# Shaping a nanobody against a Dietzia nuclease family protein

The surface this nanobody covers combines a helical face, neighboring strands and loops, and the end of the target chain, with hydrophobic patches lying among acidic side chains. It belongs to a PD-(D/E)XK nuclease family protein from an unclassified Dietzia.

Target sequence: ALGLGGGFGGTRTPEAVEEMVAVARTALTSEPVRRAAARPHWAELPVAGTLATADGTPVAVDGVVDLVVDEPDGSLSVIDYKTDVAVTSGTVDEYLIQLCAYAELLATTTGRTVSRVELVFCRGNRATVIGRDLS

Starting nanobody: QVQLQESGGGLVQPGGSLRLSCAASGSSLSTYVLGWYRQDPGKGRELVALIMITGMKIYAGSVKGRFTISRDNAKNTVYLEMSSLKPEDTAVYYCNARLRPGPREPENFWGQGTQVTVSS

Modelled complex:
Amino acid sequence: ALGLGGGFGGTRTPEAVEEMVAVARTALTSEPVRRAAARPHWAELPVAGTLATADGTPVAVDGVVDLVVDEPDGSLSVIDYKTDVAVTSGTVDEYLIQLCAYAELLATTTGRTVSRVELVFCRGNRATVIGRDLS
Amino acid sequence: QVQLQESGGGLVQPGGSLRLSCAASGSSLSTYVLGWYRQDPGKGRELVALIMITGMKIYAGSVKGRFTISRDNAKNTVYLEMSSLKPEDTAVYYCNARLRPGPREPENFWGQGTQVTVSS
Repeated sequence: ALGLGGGFGGTRTPEAVEEMVAVARTALTSEPVRRAAARPHWAELPVAGTLATADGTPVAVDGVVDLVVDEPDGSLSVIDYKTDVAVTSGTVDEYLIQLCAYAELLATTTGRTVSRVELVFCRGNRATVIGRDLS
Repeated sequence: QVQLQESGGGLVQPGGSLRLSCAASGSSLSTYVLGWYRQDPGKGRELVALIMITGMKIYAGSVKGRFTISRDNAKNTVYLEMSSLKPEDTAVYYCNARLRPGPREPENFWGQGTQVTVSS
């Protein structure tokens, strides 16, 4: 076992390593990630700052966006992948709202429109993509 | 404590329009993410539209271009303007308010629902 990976806990077996590779391949071959690879993009982009509500109240936002894509129409899109998570309506909503908060901060800090967010749920060799246009 | 009350549902012909309203009492909605969900009998609730604290809007693909979500913080109210209604839009519509994700435990409030029926 390689034993040095921090994010998984416990002893890594050859089967666990093979599963991690399969999940990574699944994410990399998903449609949103393939689209991003064909475009200018940023990976693991830290975002931190303050958003103002419509009435001016400041709200702090801090996080890391997995993938930001420079789209042909001049807008940005944001992609986040999740592994080892069950896809339920409740978890989708929570992740979607979080990703949209990152998109809001990105739009505020760059002055650019963020037109779309996408969640890519990867389990084994399967990807479930949930995308929403922003306006 | 936030309490939500929907209104504006009813029976409408295909192609028609309705405006749903959701008024809040107890606390200001200004720091909440607001949404409209809908539910057919025996199914789970599906997201129709969200409006974020900055005013950024998200729509389900099936309603994009036909529905508009908006918020009026002065009236502590969120709206759903529905146009070009189709029979498949028939559902109970629910208003939702929740705090955006963060270190605090989420607060998640629902209204009682308002029926929208699209039928000739």

Residues are numbered sequentially along each chain, not by an antibody scheme, and all mutations are in the binder. Every structure, gain and loss described here is computed rather than measured.

## S30H and M56W

Binder S30 hydrogen-bonds to target D55, while M56 rests against target E104 and L134. What happens with histidine and tryptophan in their places?

The design is far inferior to the start by the score. It yields no reliable model of the complex, so contacts cannot explain the loss.

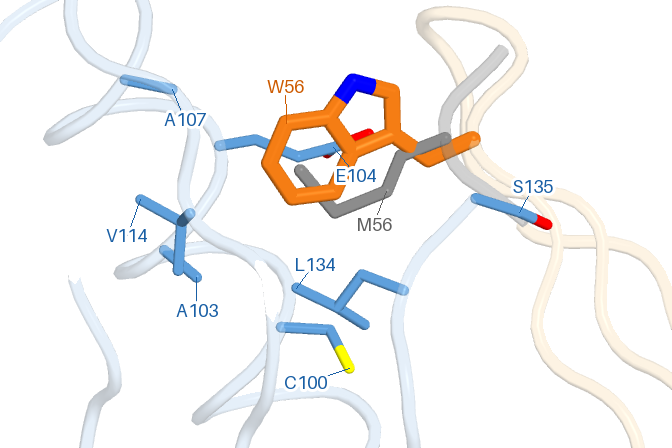
M56W near target E104 and L134, with the old side chain gray, the new one orange and target residues blue. In every panel, a dashed line is a polar contact in that particular model; a bond that most other predictions lack is treated as absent in the text.

## K57R and I58E

The backbone of binder K57 pairs with that of target S135, and I58 touches target C100, R132 and L134. How do arginine and glutamate fare?

They are predicted to impair binding severely. No dependable binding arrangement emerges, though placing a charge against a largely nonpolar patch is a plausible cost.

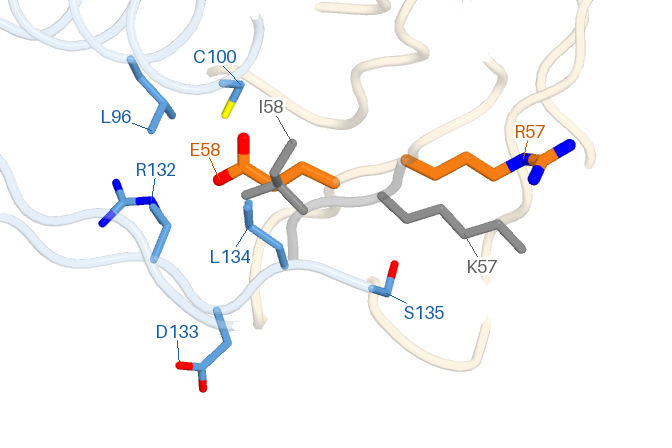
I58E and K57R beside target C100, R132, L134 and S135.

## M52H and R98N

Binder M52 contacts target C100 and E104, while R98 touches target I97 and forms a salt bridge with E94. What follows from mutating both?

By the score, the result is far inferior to the start. Its placement is uncertain, but losing either nonpolar packing or the charge pair could be responsible.

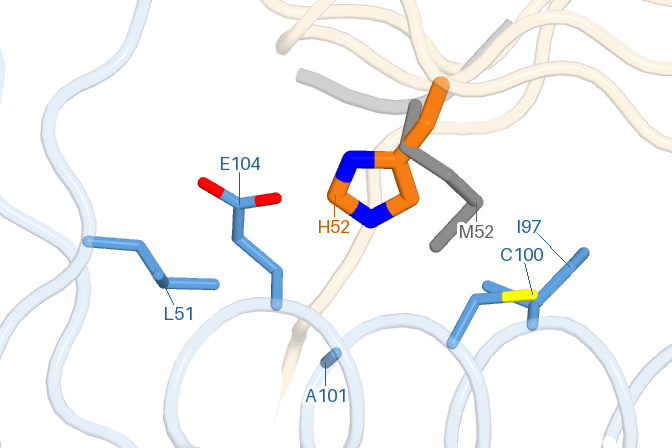
M52H among target I97, C100 and E104.

## S28T and I53F

Binder S28 has no lasting contact, and I53 lies against target T53 and V59. What do threonine and phenylalanine bring?

This pair is predicted to improve binding and is carried forward. F53 adds contact with target L51 and a backbone hydrogen bond with target A54, although binder S30 and T54 each lose a hydrogen bond. The ring probably covers this hydrophobic patch better.

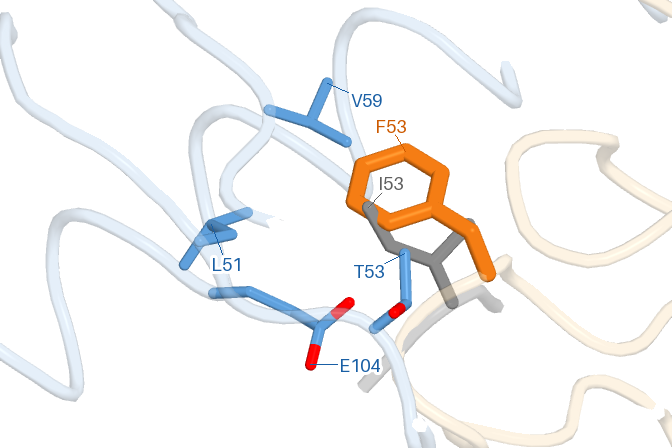
I53F beside target L51, T53 and V59.

## F53Y and K57T

Binder F53 now spans target L51, T53 and V59, while K57 bonds to target S135 through its backbone. How does a hydroxyl-bearing residue at each position compare?

The design is superior by the score and becomes the best so far. Y53 keeps target L51 and V59, and its backbone bond moves from target A54 to E104. Binder T57 holds target S135 by both backbone and side chain, and the two lost hydrogen bonds return. Either mutation may underlie the gain.

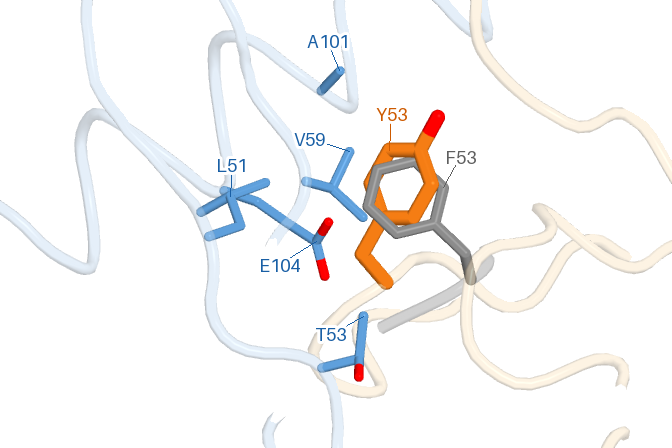
F53Y near target L51, V59 and E104.

## T57P and I58F

Binder T57 hydrogen-bonds to target S135, and I58 sits against target C100, R132 and L134. What if they become proline and phenylalanine?

The mutations are predicted to impair binding greatly. P57 only grazes target S135, and F58 keeps just target C100. Proline has no backbone NH to donate, which may explain the broken pairing.

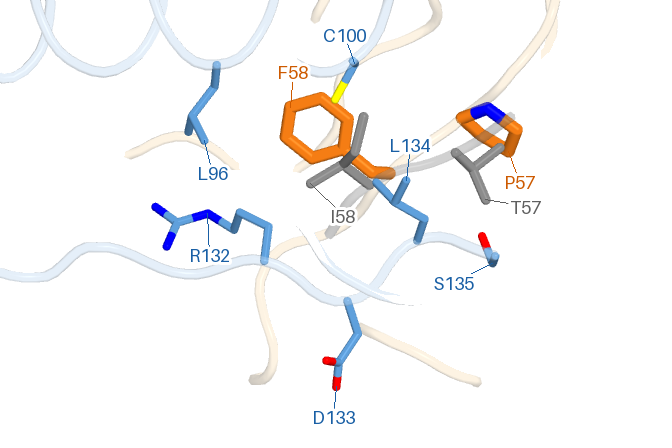
I58F and T57P near target C100, L134 and S135.

## S30R and M56I

Binder S30 bonds to target D55, and M56 meets target A103, E104 and L134. How do arginine and isoleucine perform?

The design is inferior by the score. R30 gains a salt bridge with target D55, but I56 loses target A103, and the binder's G55 backbone releases target E104. A branched residue may disturb this turn of CDR2.

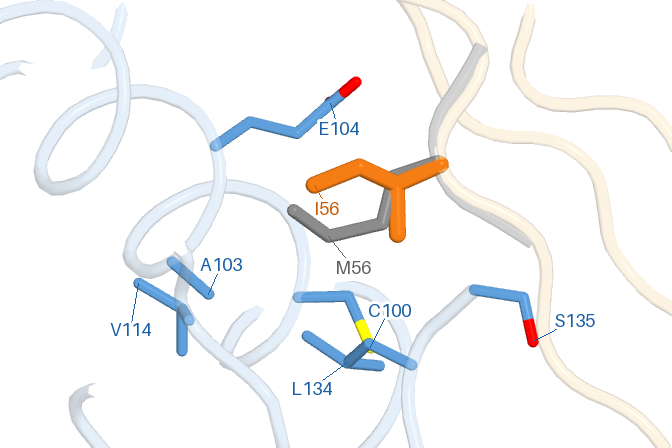
M56I beside target A103, E104 and L134.

## L50M and Y53S

Binder L50 touches target I97, while Y53 covers target L51 and V59. What is the effect of methionine and serine?

Together they are predicted to impair binding. M50 adds target D93, but S53 exchanges the tyrosine's contacts for target T53 and A54. Uncovering the hydrophobic patch is a likely cost.

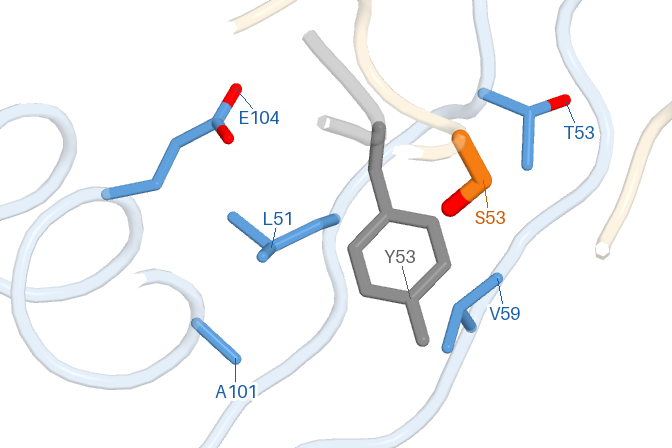
Y53S near target L51, T53 and V59.

## Y53T and Y59F

Besides its ring contacts, binder Y53 has a backbone bond to target E104, whereas Y59 only brushes target R132. How do threonine and phenylalanine compare?

They are far inferior by the score. The new threonine meets target T53 and A54, F59 stays peripheral, and binder positions 53 to 55 lose their backbone bonds to target E104. This suggests the ring helps position the turn.

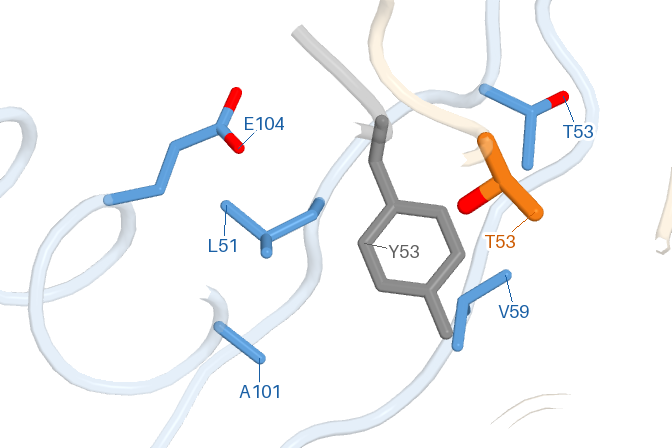
Y53T near target L51, V59 and E104.

## T31L and Y53E

Binder T31 contacts target T57 and V59, and Y53 lies on target L51 and V59. What comes of leucine and glutamate here?

The combination is predicted to impair binding. L31 keeps only target T57, and E53 shifts to target T53 and A54. Neither covers target V59, which may outweigh new contacts between binder R100 and target I97.

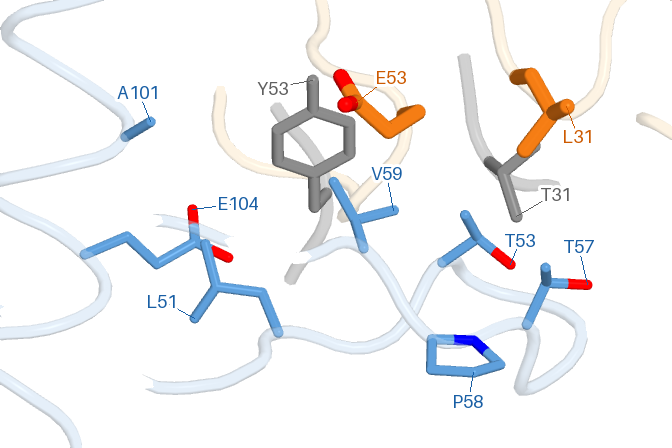
Y53E and T31L beside target L51, T57 and V59.

## Y53I and T57N

Binder Y53 rests on target L51 and V59, and binder T57 bonds twice to target S135. What happens when isoleucine returns alongside an asparagine?

By the score, this is far inferior to the best design so far. I53 retains the tyrosine's partners, but N57 lacks the side-chain bond to target S135, and binder G55 releases target E104. These modest changes do not clearly explain so large a drop.

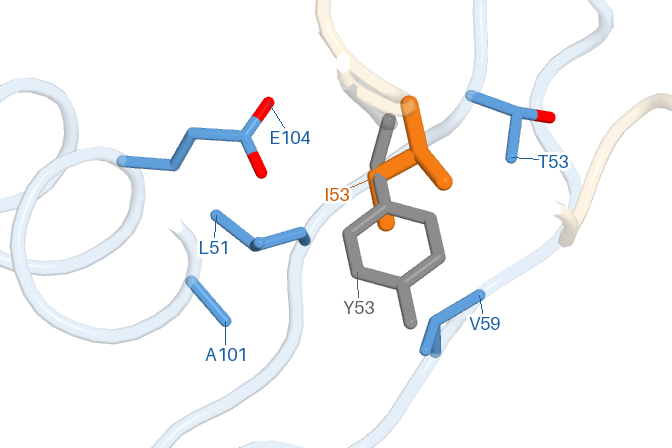
Y53I beside target L51, T53 and V59.

## I58F and P101T

Binder I58 meets target C100, R132 and L134, while P101 in CDR3 meets target I97 and Q98. How does the design respond to phenylalanine and threonine?

The pair is predicted to impair binding sharply. F58 loses target R132, and T101 makes no persistent contact. A poorly fitting ring, lost proline packing or both could be the cause.

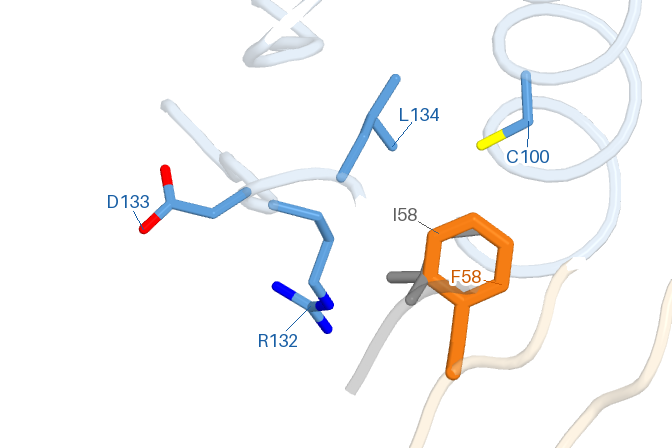
I58F among target C100, R132 and L134.

## T54L and G102T

Binder T54 touches target L51 and bonds to target E104 through both side chain and backbone. G102 hardly reaches target E94. What do leucine and threonine change?

The design is superior by the score, and both mutations are kept. L54 gives up the side-chain hydrogen bond but retains the other contacts, while T102 has no steady partner. Binder Y53 gains target T53 and binder L47 gains target D93, as a few other contacts lapse. Leucine may suit target L51 better, though its effect is not isolated.

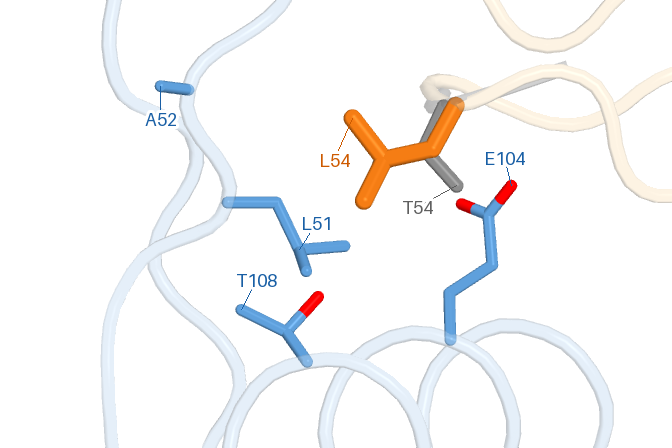
T54L near target L51, E104 and T108.

## Y53I and L54T

Binder Y53 and L54 both touch target L51 and offer backbone bonds to target E104. What if both revert to their starting residues?

Reverting is predicted to impair binding strongly. T54 regains its side-chain bond, but binder positions 53 to 56 all lose their backbone bonds to target E104. One hydroxyl apparently cannot replace that network.

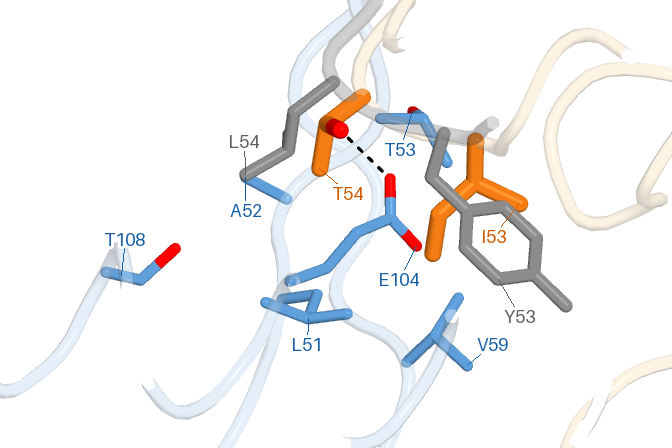
Y53I and L54T beside target L51, V59 and E104.

## M52V and Y53H

Binder M52 lies against target C100, A101 and E104, and Y53 against target L51, T53 and V59. How do valine and histidine fare?

The result is far inferior by the score. V52 loses target A101, H53 loses target T53, and binder R104 no longer bonds to target E94. The smaller side chains probably fill this surface less well.

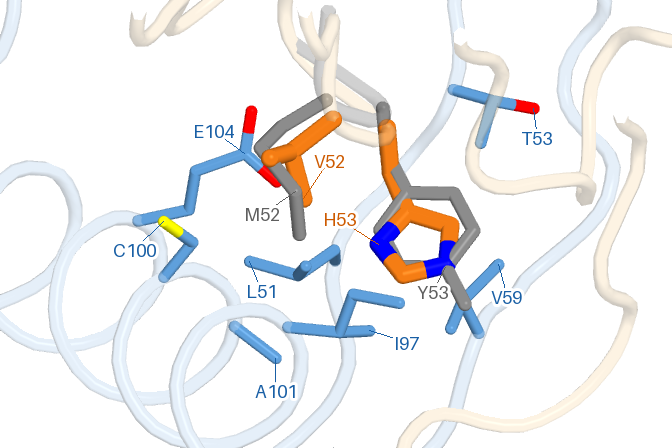
Y53H and M52V near target L51, V59, C100 and A101.

## M56W and T57F

Binder M56 touches target A103 and E104, and binder T57 pairs with the backbone of target S135. What do two aromatic replacements do?

They are predicted to impair binding substantially. W56 also reaches target A107, V114 and L134, and F57 keeps the backbone pairing. However, binder positions 55 and 56 lose their backbone bonds to target E104, suggesting that the bulk displaces the turn.

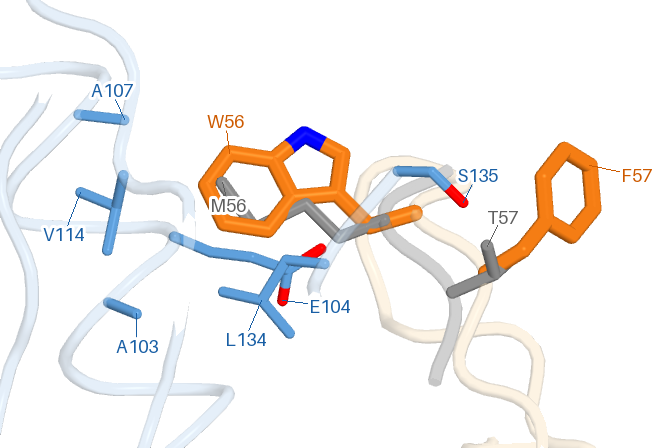
M56W and T57F near target E104, V114 and S135.

## L50M and Y53N

Binder L50 contacts target I97, and Y53 spans target L51, T53 and V59. What results from methionine paired with asparagine?

This design is far inferior by the score. M50 still touches target I97, but N53 keeps only the backbone bond to target E104. New polar contacts with target D93 seem unable to repay the lost packing.

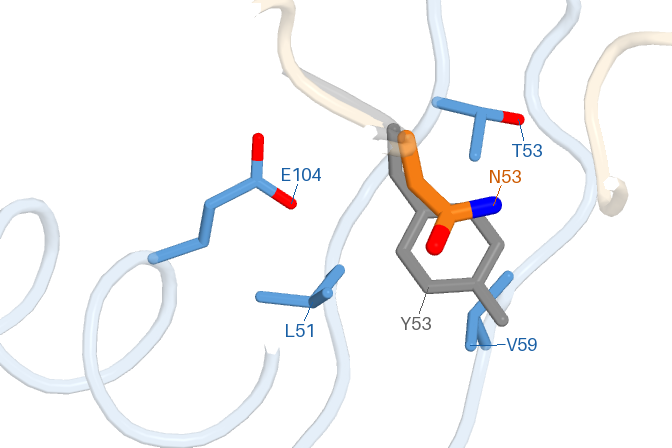
Y53N beside target L51, V59 and E104.

## L50Y and M56Y

Binder L50 rests on target I97, and M56 on target A103 and E104. How does tyrosine serve at both positions?

It is predicted to impair binding. Y50 keeps target I97, while Y56 adds target A107, V114 and L134 and hydrogen-bonds to the V114 backbone. Binder R104 loses its bond to target E94, but the contacts give no clear explanation.

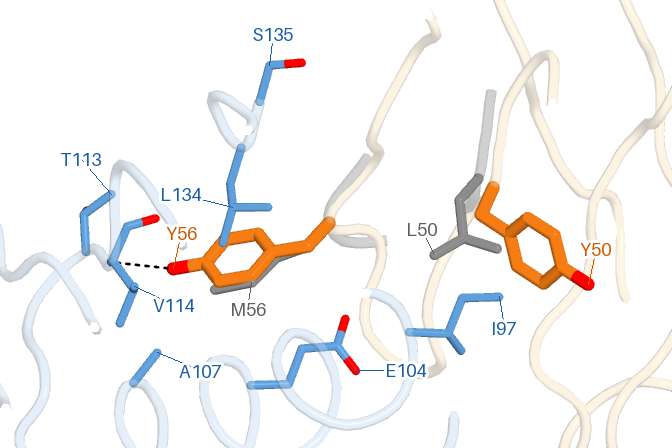
M56Y and L50Y near target I97, E104 and V114.

## What this target wants from a binder

The best design overall carries S28T, I53Y, T54L, K57T and G102T. It is far superior to the start by the score, and its interface is modelled with confidence.

Final nanobody: QVQLQESGGGLVQPGGSLRLSCAASGSTLSTYVLGWYRQDPGKGRELVALIMYLGMTIYAGSVKGRFTISRDNAKNTVYLEMSSLKPEDTAVYYCNARLRPTPREPENFWGQGTQVTVSS

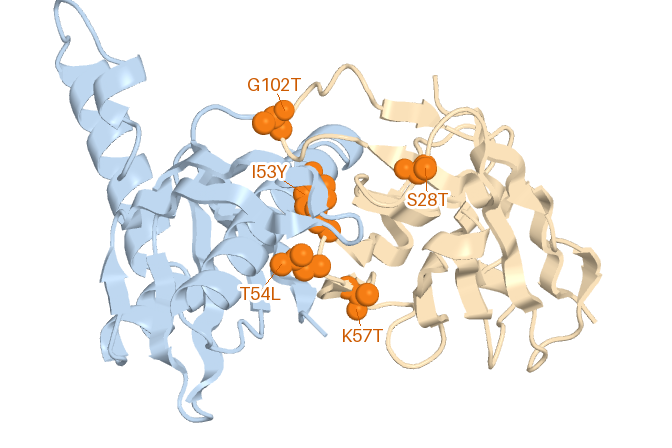
The final complex, with the target pale blue, the binder pale orange and side chains that differ from the start as orange spheres.

The predictions favor a CDR2 turn whose backbone, from position 53 to 56, hydrogen-bonds to target E104. Around it they favor a six-membered aromatic ring at binder position 53, tyrosine in the best design, over target L51 and V59, with leucine at 54 and flexible methionines at 52 and 56. Binder T57 pairs with target S135, and aliphatic I58 fits against target L96, C100, R132 and L134.

Beyond CDR2, the modelled interface has binder V33, L50, R98 and P101 gathered on target I97. Basic binder residues R98 and K64 form salt bridges with target E94 and D133, respectively.

The predictions disfavor small, branched or strongly polar replacements at binder position 53, aromatic bulk or branching at 56, proline at 57, and glutamate or phenylalanine at 58. Because the mutations come in pairs, each preference is an inference. Overall, they favor preserving the turn and its hydrophobic fit over simply adding contacts.